Q: What surface of the target does this nanobody cover? The target is a DUF2524 family protein from Bacillaceae.

Target sequence: MATRESVDHCLEQCQQAIDFAAAQYEESARQEHNNAGDFNEAQLMLENAYNELDKLLLSANEQQREMLHRKRFQIQQLQNQMILGIRYQ

Starting nanobody: EVQLVESGGGLVQPGGSLTLSCAASGFTVSGAVMAWYRQAPGKKRELVAYIFTGGNTVYMKSVKGRFTISRDNAKNSVYLQMNSLRAEDTAVYYCAAYIPPTKELYWGQGTLVTVSS

Predicted structure:
């Protein structure tokens, strides 16, 4: 079973990764590369966060899985915005 | 004012070691996501390693097992220990910080690492 402390820590780190990746994506877009920008580094940060969530989901109870799935959805939303060239809000 | 100043770069032989330092001012390193990037001539800047505010670290596959990111909160500094250096590690290395209160990414000026063939 995943502990509450380990789940809270993972969710906090995932939020930091989301915010860090968004900042990197905005910086790349501002530097007048192509319209999609150079987001490889942001995608790597998000992929790492996604993988850590998946590890915890293997041992999470039902309540923990809900929190982890919500964070995973946020990561997927940002990844999709970056692939489609949609501005992060 | 936020400043990041890298140091410790230089010329080293393949298989050698170097320690890069990043002295931060204007914010506390334990309150930021700190990272090292590198840029080889003619290539895009790439992520090397980063450390979360809570202290956990992440490494890119190309450097995992050879490089170690760390921080010293008392000196408000971040380090990159580079071991088993290869010619492909030749690049300008940049310290970067994501500071949550400002929601901005800050960069240092870079320090050159050359691994001679």
């Amino acid at each position: 079973m995943a502990t509450r402390e380990s789940v809270d820590h993972c969710l906090e780190q995932c939020q930091q990764a989301i915010d860090f990746a968004a900042a990197q994506y905005e910086e790349s877009a501002r530097q007048e590369h192509n319209n999609a920008g150079d987001f490889n580094e942001a995608q790597l940060m998000l992929e790492n966060a996604y993988n850590e969530l998946d590890k915890l989901l293997l041992s999470a109870n039902e309540q923990q899985r809900e929190m982890l799935h919500r964070k995973r959805f946020q990561i997927q939303q940002l990844q999709n915005q970056m692939i489609l060239g949609i501005r992060y809000q | 004012e936020v400043q990041l100043v890298e140091s410790g770069g230089g010329l080293v032989q393949p298989g050698g070691s170097l320690t890069l330092s990043c002295a931060a001012s204007g914010f506390t390193v334990s309150g930021a996501v700190m990272a090292w990037y590198r840029q080889a001539p003619g290539k895009k800047r790439e992520l090397v390693a980063y450390i979360f505010t809570g202290g956990n670290t992440v490494y890119m596959k190309s450097v995992k097992g050879r490089f170690t990111i760390s921080r010293d909160n008392a000196k408000n500094s971040v380090y990159l220990q580079m071991n088993s250096l290869r010619a492909e590690d030749t690049a300008v290395y940049y310290c970067a910080a994501y500071i949550p209160p400002t929601k901005e990414l800050y960069w240092g000026q870079g320090t050159l690492v050359t691994v001679s063939s």

A: It covers a mostly helical surface. One stretch of the target presents H9, Q13, Q16, D19, F20, A23, Q24 and E27, and another adds D38, E41, L44, M45 and N48, so a few hydrophobic side chains lie among many polar and acidic ones. Numbering runs sequentially along each chain and follows no antibody scheme. The structures and binding effects are all computed, and experiments could tell a different story.

Q: What does V33→S/Y98→V do, in the binder's CDR1 and CDR3?

A: Predicted binding is reduced. In the starting design, V33 rests against target Q16 and F20, while Y98 lies along D19, F20 and A23. Both mutations remove nonpolar surface beside F20, which may be the cost, but the variant has no reliable placement and the two effects cannot be separated. The starting sequence remains the working design.

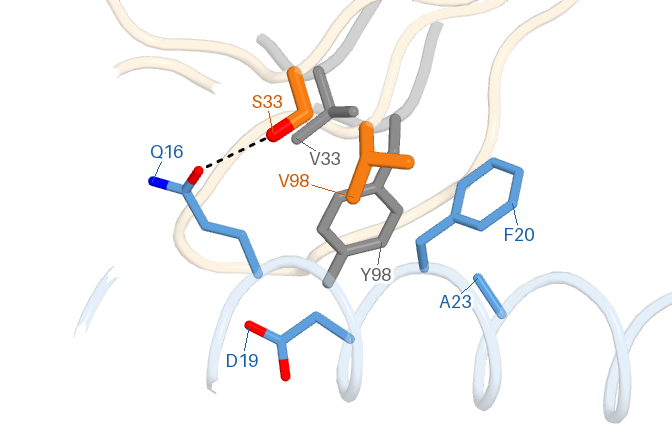
V33→S/Y98→V near target Q16, D19, F20 and A23, with old side chains in gray, new ones in orange and target residues in blue. The close-ups each come from a single predicted structure, whose polar contacts are dashed; a bond that most other predictions lack is treated as absent in the text.

Q: And Y98→N/L105→G, both in CDR3?

A: This pair is expected to hurt. Like Y98, binder L105 touches target F20 and A23, and it also reaches Q24. Glycine removes that side chain while asparagine replaces the ring at 98. How the variant would sit is uncertain, and this result alone cannot assign the loss to either mutation.

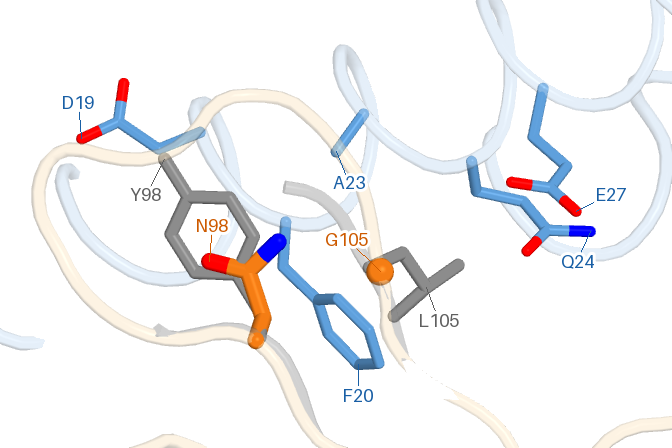
Y98→N/L105→G laid onto the earlier design's pose, with target D19, F20, A23, Q24 and E27.

Q: How does V33→E fare on its own?

A: It is predicted to impair binding. Valine offers a nonpolar surface to target Q16 and F20, whereas glutamate would bring a charge beside the phenyl ring, on an already acidic face. Shedding water from that charge is probably costly, though no dependable complex is available to show it.

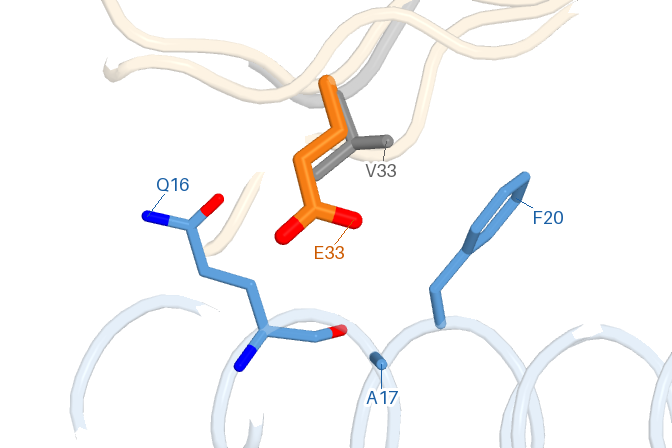
V33→E superimposed on the earlier design's pose, beside target Q16, A17 and F20.

Q: What about Y98→M?

A: Predicted binding is improved, and this becomes the working design. Methionine keeps tyrosine's contacts with target D19 and F20 but leaves A23. Elsewhere, binder K103 comes against D19, and binder N56 loses its hydrogen bond to target H9. A flexible side chain may fit more easily here than a rigid ring, although the contacts do not clearly explain the gain.

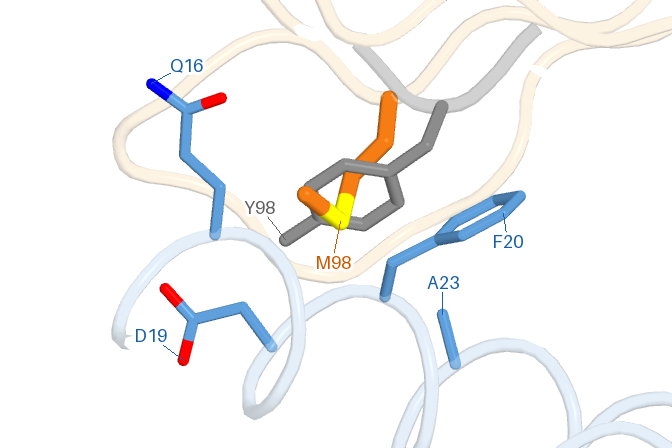
Y98→M with target Q16, D19, F20 and A23.

Q: In CDR2, what happens with F52→V?

A: Predicted binding is greatly reduced. The phenylalanine ring spreads over Q13, Q16 and A17 on the target helix. Valine is also hydrophobic, but it is probably too short to cover that stretch, and the variant finds no well-defined position on the target.

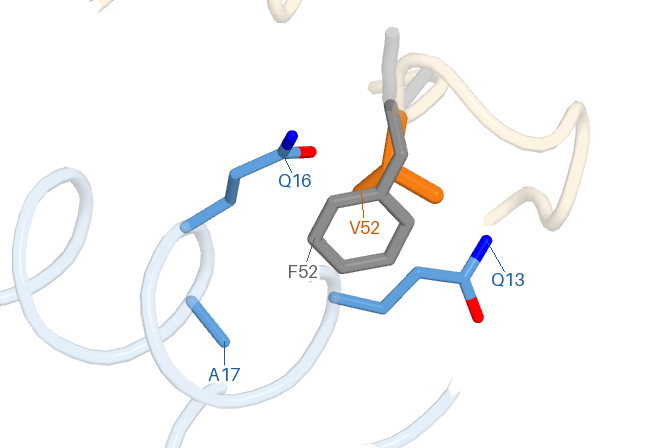
F52→V beside target Q13, Q16 and A17.

Q: What is the effect of N56→D, in the same loop?

A: Predicted binding is essentially unchanged. Asparagine touches target Q13 and hydrogen-bonds to it. Aspartate, nearly the same shape, does both and adds a hydrogen bond to H9. That bond may only repay the cost of taking the charged group away from water. The working design keeps N56.

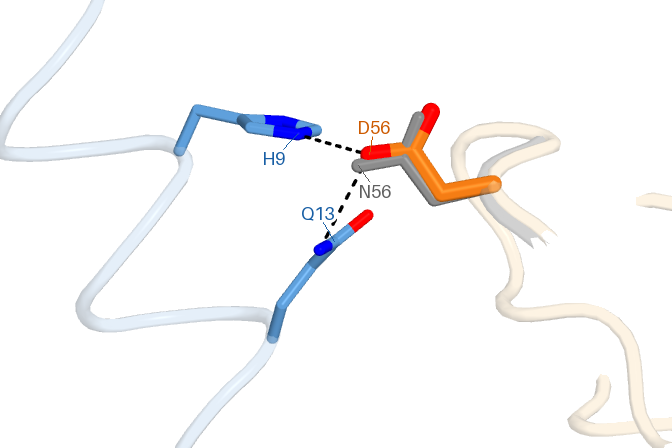
N56→D with target H9 and Q13.

Q: And M98→N?

A: It leaves predicted binding about the same, so M98 stays. Asparagine gives up methionine's contact with target D19, but still touches F20 and hydrogen-bonds to its backbone. Binder K103 shifts from target D19 to A22. Since asparagine is tolerated here, L105→G looks the likelier cause of the loss with Y98→N/L105→G.

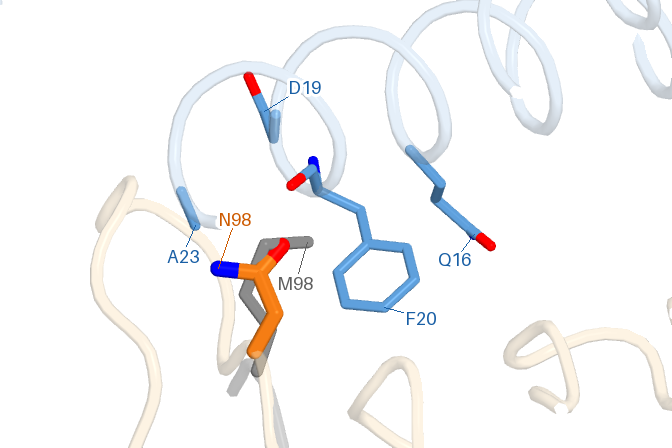
M98→N among target Q16, D19, F20 and A23.

Q: What comes of T53→H/N56→R in CDR2?

A: The pair is expected to hurt badly. Binder T53 sits against target Q16 and hydrogen-bonds to it through both backbone and side chain, while N56 bonds to Q13. Larger residues could upset this close polar fit, but the variant's placement is unresolved and neither mutation can be singled out.

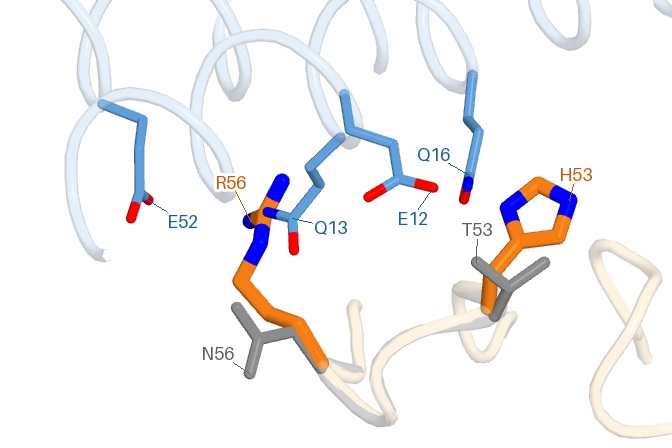
T53→H/N56→R laid onto the earlier design's pose, with the target's E12, Q13, Q16 and E52.

Q: How about Y50→I, at the start of CDR2?

A: Predicted binding is reduced. Isoleucine still meets target F20 and M45, as tyrosine does, but the backbone hydrogen bond from binder T53 to target Q16 disappears. This suggests that the ring helps seat CDR2 in a way a branched aliphatic side chain does not.

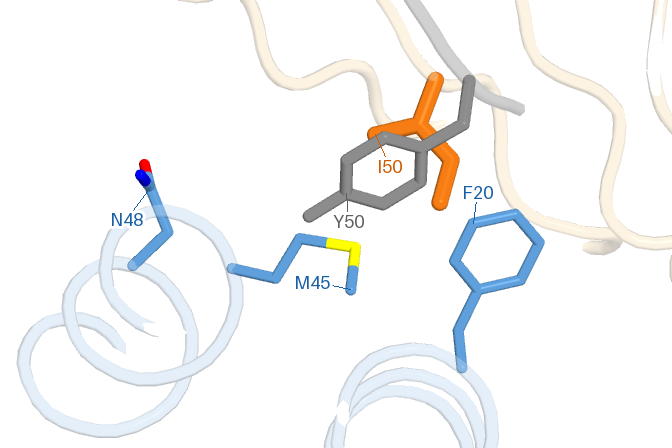
Y50→I near target F20, M45 and N48.

Q: What does F52→T/V58→Q do?

A: It is predicted to impair binding. Binder F52 covers target Q13, Q16 and A17, whereas V58, also in CDR2, only grazes N48. Losing the ring is a plausible cause, given F52→V, but there is no trustworthy structure for the variant, and the glutamine's share is unknown.

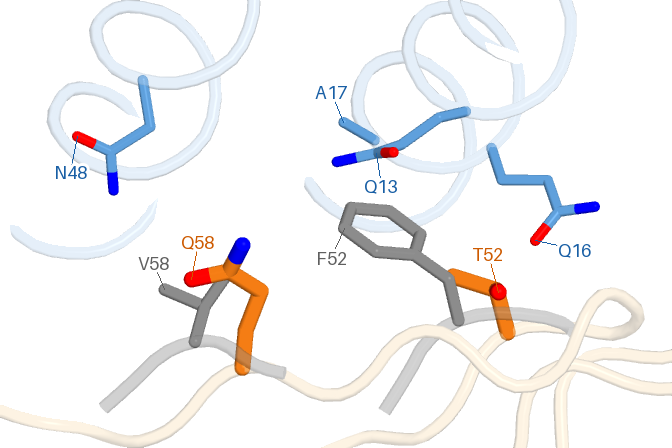
F52→T/V58→Q with target Q13, Q16, A17 and N48.

Q: And V33→M/N56→D?

A: Predicted binding is greatly improved, and both mutations join M98 in the working design. M33 keeps valine's contacts with target Q16 and F20 and extends to A17 and M45, bridging the two helical stretches. D56 hydrogen-bonds to H9 and Q13. Because N56→D alone makes little difference, the long, nonpolar methionine probably supplies most of the gain.

The wider interface adjusts too. Binder V58 settles against target N48, L105 reaches Q24, and W107 hydrogen-bonds to E27. Binder E46 no longer lies close to the like charge of target E41, while binder Y50 and F52 lose touch with F20 and A17, respectively.

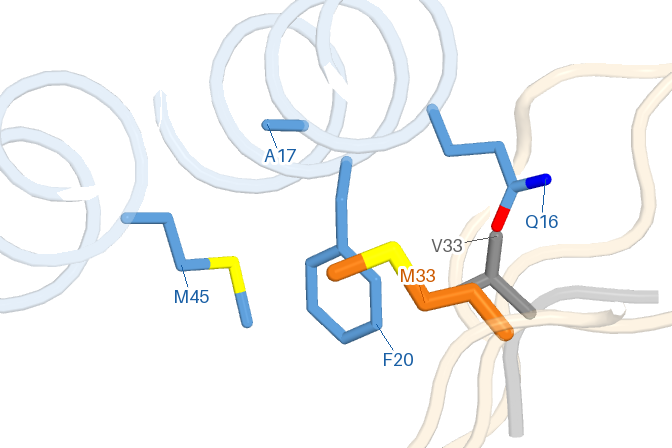
V33→M with target Q16, A17, F20 and M45.

Q: What about A96→R/L105→I in CDR3?

A: It is predicted to impair binding severely. Binder A96 just brushes target F20, and L105 lies across F20, A23 and Q24. Arginine may crowd F20 with a bulky charged group, and isoleucine branches differently from leucine. Either could matter, as the variant cannot be placed with confidence.

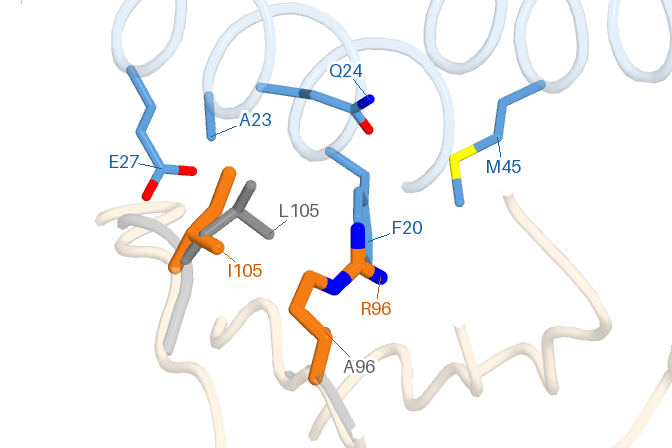
A96→R/L105→I overlaid on the earlier design's pose, with target F20, A23, Q24, E27 and M45.

Q: How does L105→S compare with the working design?

A: Predicted binding is sharply reduced. A small, polar serine is unlikely to replace leucine's cover over target F20, A23 and Q24, and no clear binding arrangement emerges. This single mutation shows that position 105 matters in the predictions, consistent with both pairs that alter it.

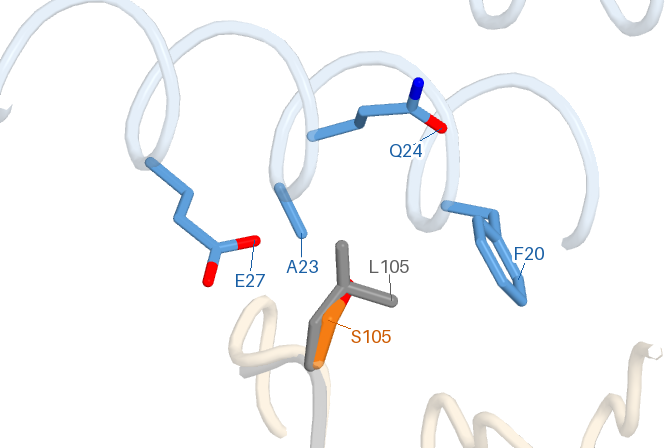
L105→S laid onto the earlier design's pose, beside target F20, A23, Q24 and E27.

Q: What happens with A35→L in CDR1?

A: It is expected to hurt a great deal. Leucine touches target F20 just as alanine does, but binder Y37 loses its contact with F20 and its hydrogen bond to Q24, and binder L47 parts from target M45. Binder D56 does gain a contact with Q13. The extra bulk seems to wedge the neighbouring framework away from the target.

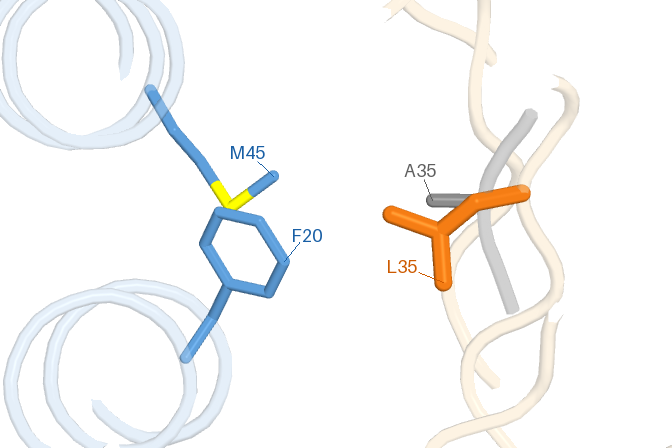
A35→L near target F20 and M45.

Q: And Y50→P?

A: Predicted binding is strongly reduced. In the working design, Y50 leans on target M45. Proline removes the aromatic ring and a backbone hydrogen-bond donor, which could distort the strand leading into CDR2. The variant's own contacts are too uncertain to describe.

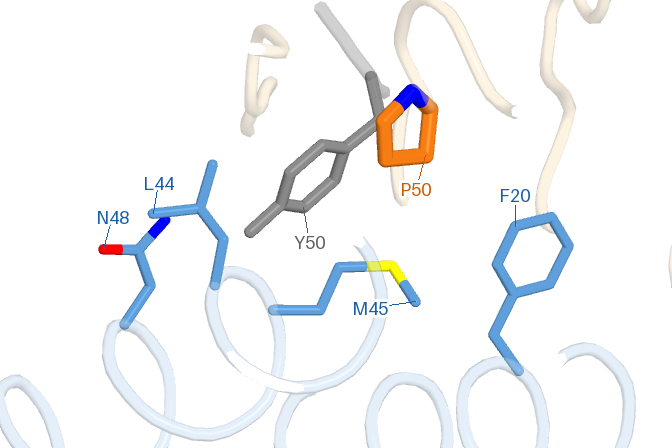
Y50→P with target F20, L44, M45 and N48.

Q: What does P100→V do in CDR3?

A: It is expected to help, and it enters the working design. Proline makes no consistent contact with the target, whereas valine rests on Q16, and binder M98 now reaches Q16 as well. Releasing proline's backbone constraint may let the loop settle closer to the helix.

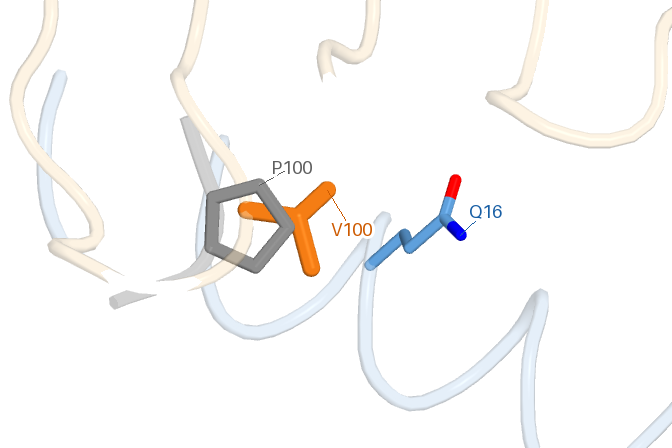
P100→V beside target Q16.

Q: How does Y50→L fare?

A: It is predicted to impair binding greatly. Leucine retains the contact with target M45, yet binder M33 loses both A17 and M45, and binder Y37 loses target E41. A new contact between binder D56 and target Q13 does not compensate. As with isoleucine, the losses appear at other residues, suggesting that tyrosine supports its neighbours' fit.

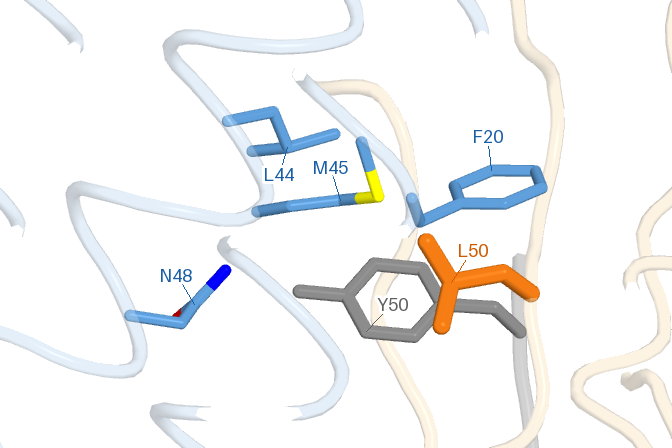
Y50→L among target F20, L44, M45 and N48.

Q: What about K103→Y in CDR3?

A: Predicted binding is much reduced. Lysine lies against target D19 and forms a salt bridge with it. Tyrosine cannot supply the positive charge, which is a likely cause, though its bulk could also interfere. The variant has no convincing placement, and K103 stays.

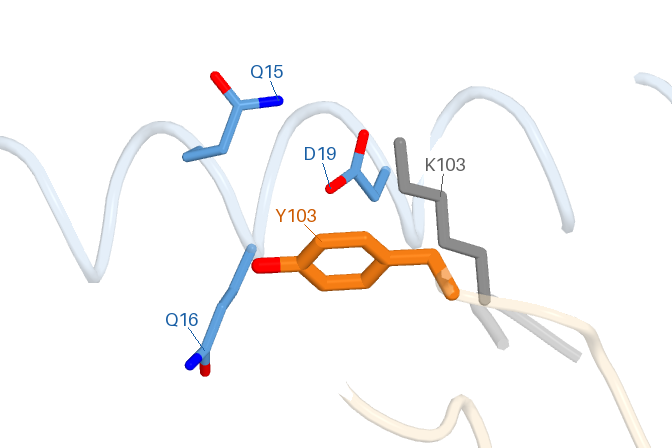
K103→Y near target Q15, Q16 and D19.

Q: Which design ranks highest overall?

A: The one carrying V33→M/N56→D/Y98→M/P100→V. Its predicted binding is greatly improved over the start, and its interface is modelled with confidence.

Final sequence: EVQLVESGGGLVQPGGSLTLSCAASGFTVSGAMMAWYRQAPGKKRELVAYIFTGGDTVYMKSVKGRFTISRDNAKNSVYLQMNSLRAEDTAVYYCAAMIVPTKELYWGQGTLVTVSS

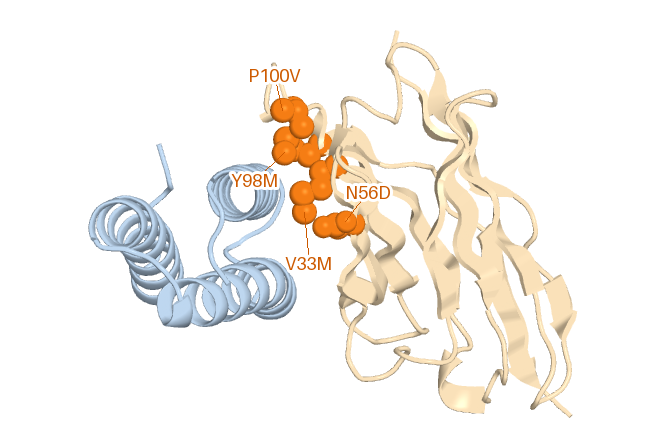
The whole final complex, with the target in pale blue, the binder in pale orange and side chains that differ from the start as orange spheres.

Q: What does this target want from a binder?

A: The predictions favor a closely fitted nonpolar patch around target F20 and M45. On the binder, that means a long, flexible methionine at 33, a small alanine at 35, tyrosine at 50 and leucine at 105. Along target Q13 to F20, they favor the binder's aromatic F52, valine over proline at 100, and methionine or asparagine over tyrosine at 98.

Polar partners surround that patch. Binder K103 supplies a positive charge for target D19, T53 hydrogen-bonds to Q16, and either aspartate or asparagine at 56 bonds to Q13. In the final model, framework residues Y37, R45 and W107 pair with target Q24, D38 and E27, respectively, though no variant tests them.

The predictions argue against a negative charge at binder position 33, added bulk at 35, aliphatic residues or proline at 50, smaller side chains at 52 or 105, and trading the lysine at 103 for tyrosine. They also favor side chains that leave their neighbours in place, since a mutation can keep its own contacts and still reduce predicted binding.